Side-chain swaps in an antibody Fv against an HTH hxlR-type domain-containing protein

The site on this HTH hxlR-type domain-containing protein is crowded with arginines, interspersed with glutamates and a few hydrophobic residues across helices, strands and loops. A binder must accommodate both signs of charge while packing against long, flexible side chains that are well solvated in water.

Target sequence: MDEPKDIQPKVEKSFELIGKKWTGLIIYVLMSGPKRFSELNESIPALSRRLLTERIKELEDHGIVVRNVIPDRPIRSEYSLTQKGTELGKILGPISQWAESWVQD

Starting Fv: VH: EVQLVQSGAEVKKPGASVKVSCKASGYTFTSYVMHWVRQAPGQGLEWIGGIFTRSGRTVYRRKFQGRVTMTADTSTSTVYMELSSLRSEDTAVYYCARENDDIAFDVWGQGTLVTVSS VL: DVQVTQSPSSLSASVGDRVTITCRSSQSEHPEPLIEFLSWYLHKPGKAPQLLIYEASNRASGVPDRFSGSGSGTDFTLTISSLQPEDFATYYCMQSLDYPFTFGQGTKVEIK

The predicted pose of the binder on its target:
């Protein structure tokens, strides 16, 4: 097992991304399956639509989230985690159990 | 096919309440947000608020906060908008509109004229 | 609140004319998301509004190709390439990026 004396650059970059407000919560919500924009907006009501758009765009740019255009009538689009995003979400998922045990009301 | 059908015209006195219904058909009701928009005589379109039909959560334009209540009945695929403490400036045609995944209002009800007069 | 302002407020035109209507957003920071949330509607008296354009430039189903939308940042345009008799109506842009959703003041297109 590696025991880093200094913070590795890739680890630092990862925490810069997931340390932004709302980013981890968006990933967490998407663990339950694909979501439309309005469903993400509903799931995180304190997150403005403007900021949601910015966070989703950043997650798409990092290859964590993908927008799927579904050919339907009318055409539908939804957001889902990529394989990269799903792996990150599995790391974040246990937060719910930790929070139930340790976070005070 | 996809339709929103609203209740009929209403005439009310100042201080009364009105409840307008909007029945959806031809699509999965709980998959779409429903909005209400009005147009007073000689005025443009004005957004009133919206309801997430799955959860029942609402968002209202500030000027209507405290006077408007939106509800959804999933068993009948119907949204209701109730506006209380009516004033003459509430005279308008009220529309329900469905927000689609492209975040635009793609289906509209036929409109309900509400007239507030003494 | 994000405001959108249309111009002109009204115009007179003849069948066959090219008509251009503009919509300008009051928000100047992070304008790129507004493209996904800018839509155009046609409204005739006694009828429900009709979606024409979504995401600034995409025609809604069943909308004739004489209608087109363009723009980016804070400035958007609806163009009718050759006005038809059924196009005399009031046109509205709407932003749905932030609550409250807001419409432009409307542009009434009248027969000359």
């Amino acid at each position: 097992m590696d025991e880093p004396k200094d913070i590795q650059p890739k680890v630092e970059k990862s925490f810069e991304l997931i340390g932004k407000k709302w980013t981890g919560l968006i990933i967490y919500v998407l663990m339950s399956g694909p979501k439309r924009f309005s469903e993400l907006n509903e799931s995180i009501p304190a997150l403005s639509r403007r900021l949601l758009t910015e966070r989703i765009k950043e997650l798409e740019d990092h290859g964590i989230v993908v927008r799927n255009v579904i050919p339907d009538r009318p055409i539908r689009s939804e957001y889902s985690l990529t394989q990269k995003g799903t792996e990150l979400g599995k790391i974040l998922g246990p937060i719910s159990q930790w929070a139930e045990s340790w976070v005070q009301d | 096919e996809v339709q929103l059908v609203q209740s009929g015209a209403e005439v009310k006195k100042p201080g009364a309440s009105v409840k307008v219904s909007c029945k959806a058909s031809g699509y999965t009701f709980t998959s779409y947000v429903m909005h209400w928009v009005r147009q007073a005589p000689g005025q443009g379109l004005e957004w009133i608020g919206g309801i997430f039909t799955r959860s029942g959560r609402t968002v209202y334009r500030r000027k209507f906060q405290g006077r408007v209540t939106m509800t959804a009945d999933t068993s009948t695929s119907t949204v209701y908008m109730e506006l209380s403490s009516l004033r003459s400036e509430d005279t308008a045609v009220y529309y329900c509109a469905r927000e689609n995944d492209d975040i635009a209002f793609d289906v509209w009800g036929q409109g309900t004229l509400v007239t507030v007069s003494s | 609140d994000v405001q959108v302002t249309q111009s002109p407020s009204s115009l007179s035109a003849s069948v066959g004319d090219r008509v251009t209507i503009t919509c300008r957003s009051s928000q100047s920071e992070h304008p790129e998301p507004l493209i996904e949330f800018l839509s155009w509607y046609l409204h005739k008296p006694g009828k429900a509004p009709q979606l024409l354009i979504y995401e600034a430039s995409n025609r809604a189903s069943g909308v004739p190709d004489r209608f087109s939308g363009s723009g980016s940042g804070t400035d958007f345009t609806l163009t009718i390439s050759s006005l038809q008799p059924e196009d005399f109506a009031t046109y509205y842009c709407m932003q749905s990026l932030d609550y409250p959703f807001t419409f432009g003041q409307g542009t009434k297109v009248e027969i000359k």

All structures are predicted, and all binding outcomes are computed from them rather than measured. Binder residues carry the prefix VH or VL, and unprefixed residues belong to the target. Numbering is sequential along each chain. Each step modifies the current lead, initially the starting Fv.

The first swap, VL L97Y, probably leaves the binder holding the target far less tightly. The CDR-L3 leucine packs against target R50 and makes a backbone hydrogen bond to R49. With tyrosine the complex cannot be modelled reliably, so crowding by the larger ring is only a possibility.

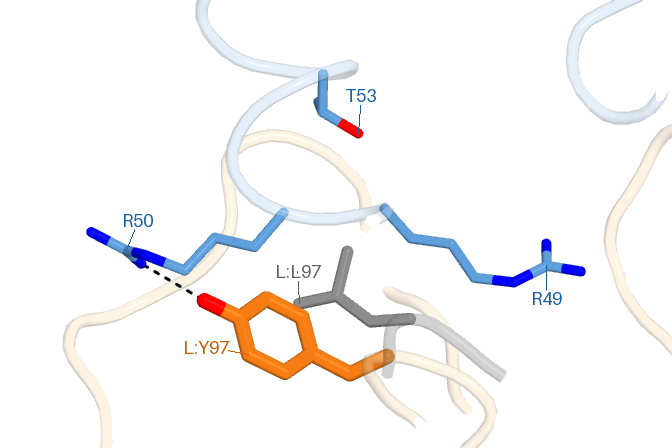
VL L97Y beside target R49, R50 and T53, with the old side chain gray, the new one orange and target residues blue. Only one of the repeated predictions is pictured each time, with dashes for its possible hydrogen bonds; some don't hold up in repeat predictions, and the text doesn't count them.

Adding VH R98K and VL F37Y together should make binding weaker. The arginine only grazes target P74, while the phenylalanine rests against the target's own F37. The variant has no dependable modelled placement, and neither swap can be blamed alone.

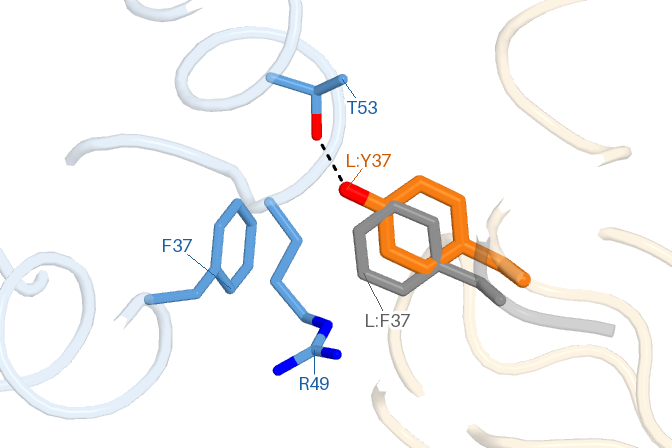
VL F37Y with target F37, R49 and T53.

Next to the current lead, the variant with VH F52P and VH D102F is predicted to bind better, and both swaps are carried forward. Proline preserves the packing against target E42. In CDR-H3, an aspartate that hardly reaches I75 gives way to a ring lying against R67, I75, R76 and S77. Aromatic faces suit both aliphatic and arginine side chains, which may explain the gain, although the swaps are not separated and contacts shift elsewhere.

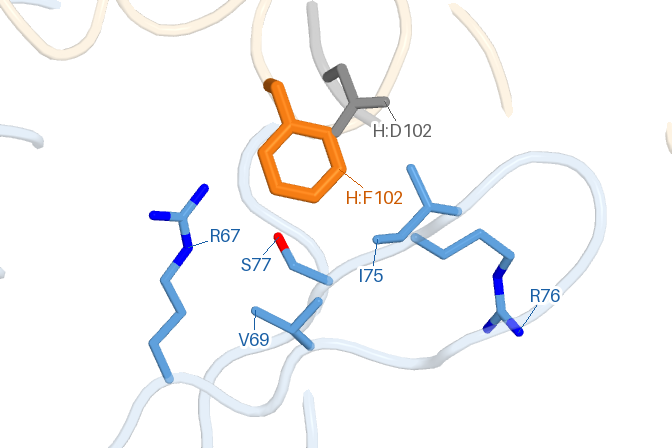
VH D102F with target R67, V69, I75, R76 and S77.

On the computed evidence, VL P33L is a gain for binding, and it joins the lead. The CDR-L1 proline has no consistent contact at this stage, whereas leucine reaches target T53, E54 and K57. It plausibly covers the nonpolar portions of these helix residues, and nearby VL E29 gains a backbone hydrogen bond to R50.

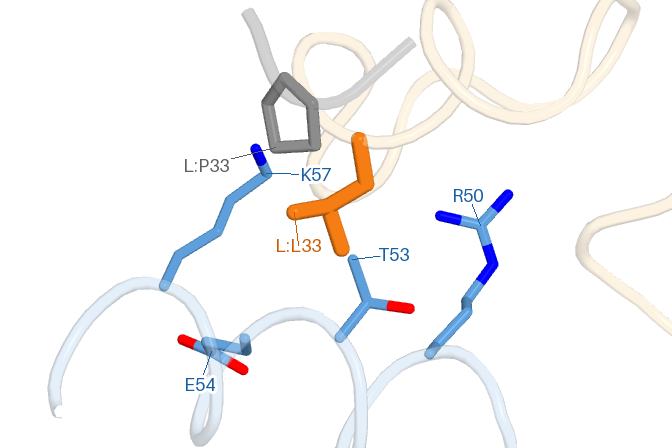
VL P33L with target R50, T53, E54 and K57.

When VH R57K and VH F102D are introduced into the current lead, predicted binding is greatly weakened. The swaps remove an arginine bonded to the backbone of target E42 and a ring contacting R67, V69, I75, R76 and S77. No reliable complex emerges; loss of the ring's broad packing is a plausible cause, though not an isolated one.

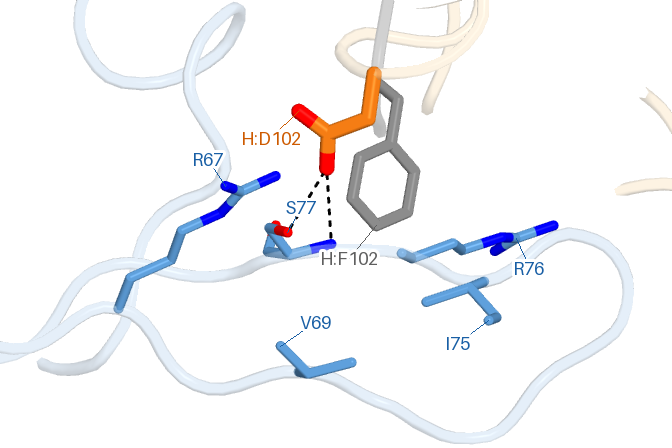
VH F102D with target R67, V69, I75, R76 and S77.

The expected outcome of VH S31E with VL E36F is a loss of binding. VH position 31 keeps its backbone hydrogen bond to target R36, but VL position 36 trades a salt bridge with K57 for packing, and VL L33 loses its contact with that lysine. The ring may disturb the fit there, although either swap could contribute.

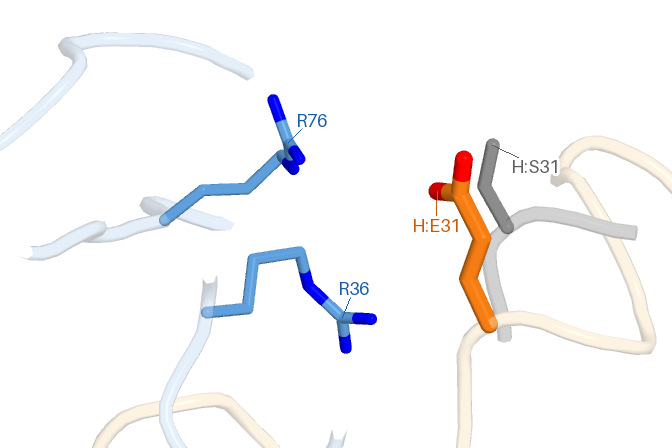
VH S31E with target R36 and R76.

VH I103G is predicted to leave the binder gripping the target more tightly, and it is retained. Isoleucine packs against target F37, whereas glycine merely brushes R49, so direct contacts do not explain the gain. Removing the side chain may let CDR-H3 settle differently: VH E99 gains a salt bridge with R49 and VH R57 meets P45, although VL L97 loses its backbone bond to R49.

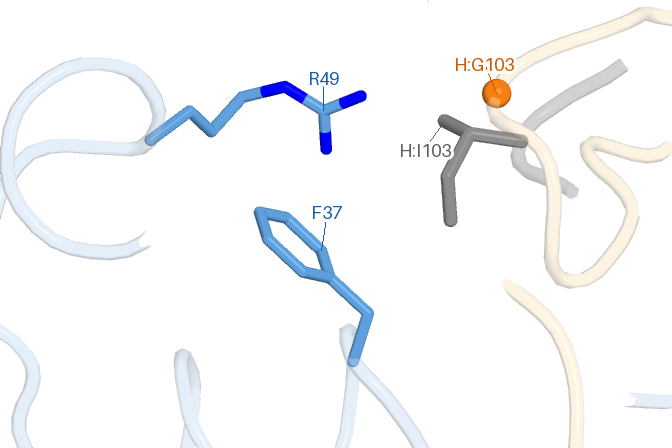
VH I103G with target F37 and R49.

Adding VL E29D should make little difference to binding. Both acids hydrogen-bond to target R50 through the backbone, a contact that need not depend on side-chain length.

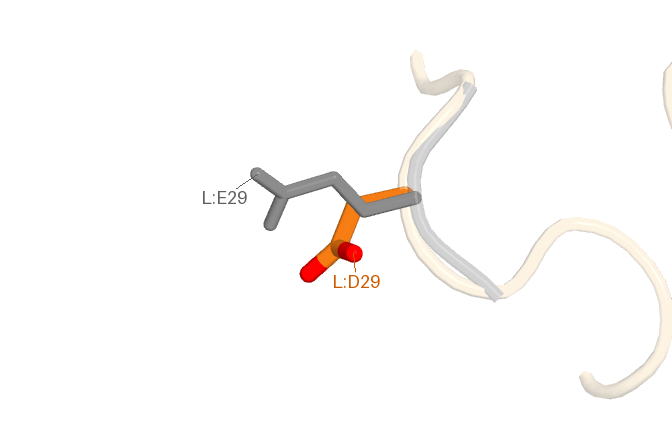
VL E29D, with no target residue near enough to draw.

Compared with the current lead, the VL H30S variant is modelled to bind about equally well. Histidine's packing against target E54 gives way to a backbone hydrogen bond with R50, perhaps an even trade. The lead keeps histidine.

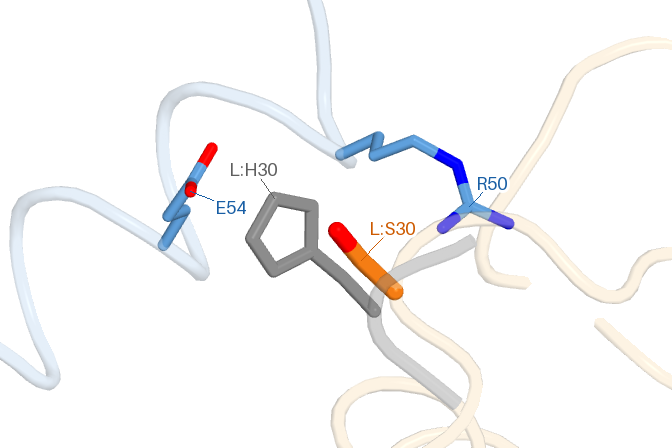
VL H30S with target R50 and E54.

By prediction, VH D101R is a large loss for binding. The aspartate forms a salt bridge with target R36, hydrogen-bonds to the backbone of S77, and packs against both and R76. The variant cannot be placed with confidence, but a long cation would presumably fit poorly beside two arginines.

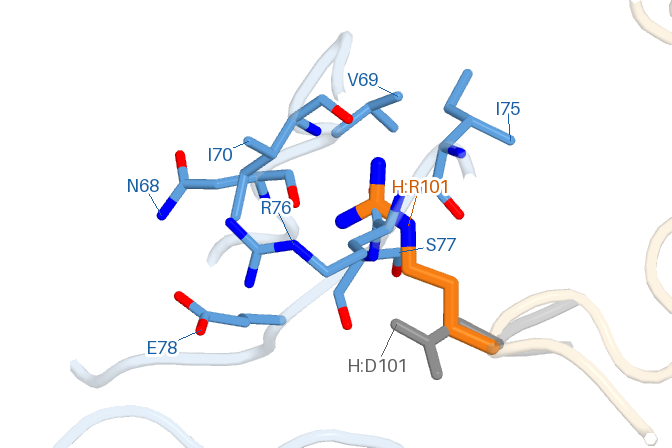
VH D101R overlaid on the earlier design's pose, with target residues including V69, I75, R76 and S77.

When VH S31E and VH R57K enter together, computed binding is essentially unchanged, and neither is kept. The glutamate adds a salt bridge to target R76, as does VH D101, while lysine nearly loses contact with P45 and VH S55 loses its bond to E42. These effects may cancel. Their tolerance here suggests that VH F102D and VL E36F drive the earlier paired losses, though the lead has since changed.

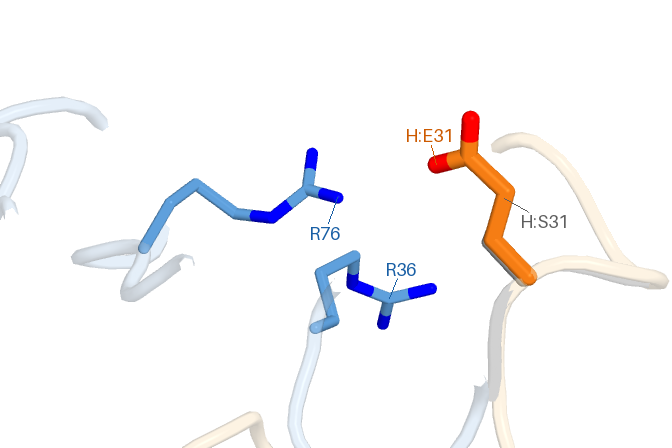
VH S31E beside target R36 and R76.

The modelled outcome of VH Y32N with VL F101W is a loss of binding. Tyrosine skims target R36, P74 and R76, and asparagine skims only R36. Tryptophan still lies against R49, as phenylalanine does, while VL D98 loses its packing against R50. These small changes do not identify the cause.

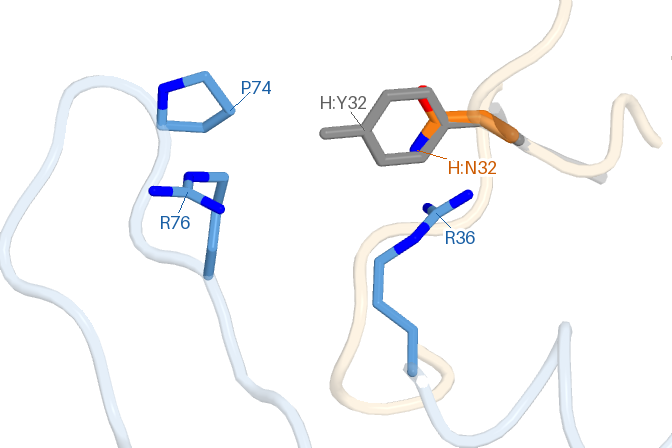
VH Y32N with target R36, P74 and R76.

Together, VH R57V and VL D98Q are expected to leave the target far less tightly bound. Valine gives up the contact with target P45, and VH S55 loses its hydrogen bond to E42. Neutral glutamine forfeits the aspartate's salt bridge and packing with R50. Two parts of the interface thus loosen at once, and their shares are unknown.

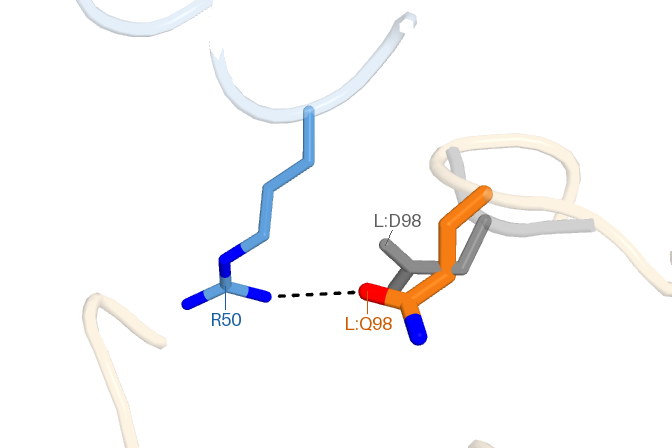
VL D98Q with target R50.

Introducing VL E36S should leave binding much the same. A hydrogen bond to target K57 replaces the salt bridge, and a negative charge near E60 disappears. Less repulsion may offset less attraction, and the lead keeps glutamate.

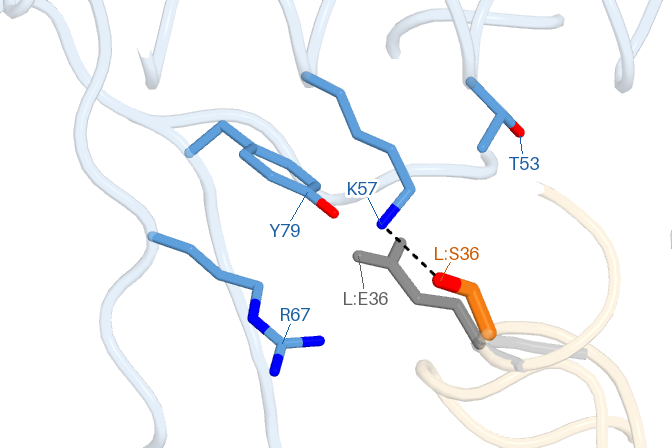
VL E36S with target T53, K57, R67 and Y79.

Beside the current lead, the VL E29R variant is predicted to bind about as well. The backbone hydrogen bond to target R50 survives charge reversal, again suggesting that this side chain matters little.

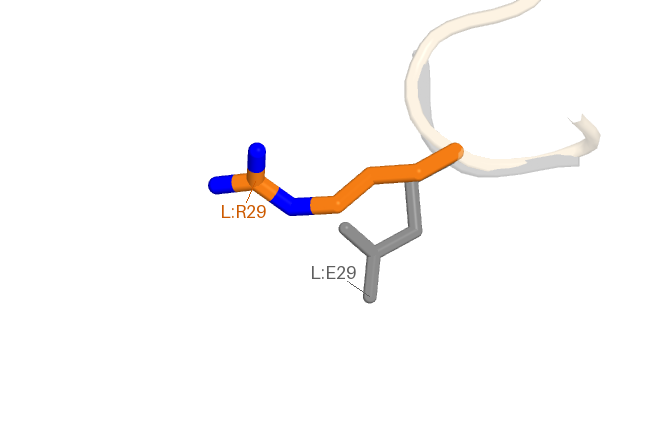
VL E29R, with no target residue within drawing range.

As modelled, VH S31D is neutral for binding and is not adopted. Aspartate keeps serine's backbone bond to target R36 and adds packing and a salt bridge there, while VH R57 pairs with E42. The contacts do not explain why these additions bring no benefit.

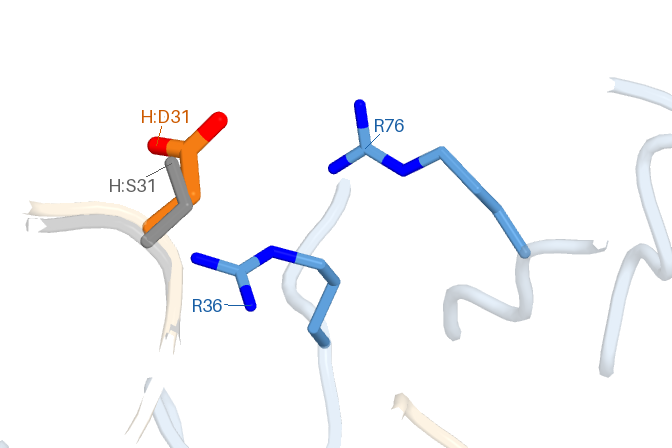
VH S31D with target R36 and R76.

When VH D101E is introduced into the current lead, predicted binding is sharply weakened. Glutamate retains the salt bridge with target R36, the bond to the S77 backbone and the same packing partners, so the contacts do not account for the loss. The extra methylene may strain a closely fitted arrangement.

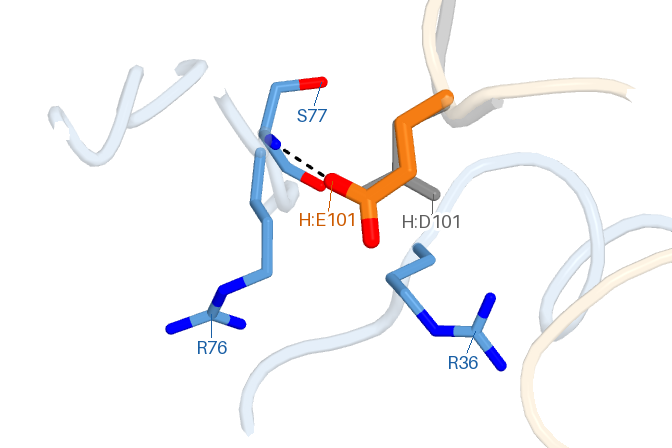
VH D101E with target R36, R76 and S77.

The best design overall carries VH F52P, VH D102F, VH I103G and VL P33L. It is predicted to bind far better than the start, with a confidently modelled interface.

Final Fv: VH: EVQLVQSGAEVKKPGASVKVSCKASGYTFTSYVMHWVRQAPGQGLEWIGGIPTRSGRTVYRRKFQGRVTMTADTSTSTVYMELSSLRSEDTAVYYCARENDFGAFDVWGQGTLVTVSS VL: DVQVTQSPSSLSASVGDRVTITCRSSQSEHPELLIEFLSWYLHKPGKAPQLLIYEASNRASGVPDRFSGSGSGTDFTLTISSLQPEDFATYYCMQSLDYPFTFGQGTKVEIK

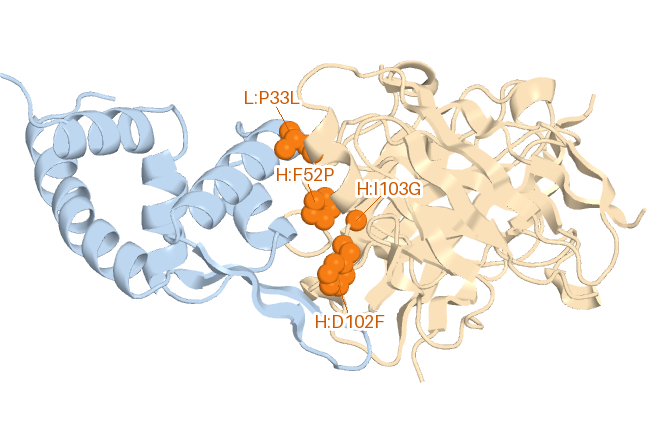
The final complex, with the target pale blue, the binder pale orange and side chains that differ from the start as orange spheres.

Against this target, the predictions favor a CDR-H3 with aspartate at VH 101 to engage R36 and S77, an aromatic ring at VH 102 over the patch around V69 and I75, and glycine at VH 103, with VH E99 pairing with R49. Proline at VH 52 accompanies these but is never assessed alone. In VL, they favor leucine at VL 33 against the helix bearing T53, E54 and K57, leucine at VL 97 and, on paired evidence only, an acid at VL 98 for R50 and a polar side chain at VL 36 for K57.

VL 29, VL 30 and VH 31 appear tolerant, and extra salt bridges from VH 31 bring no computed gain. The predictions argue against lengthening VH D101 or reversing its charge, against tyrosine at VL 97 and, less certainly, against enlarging VL F37 or VL F101. Even on this arginine-rich surface, they appear to reward close fit more than added negative charge.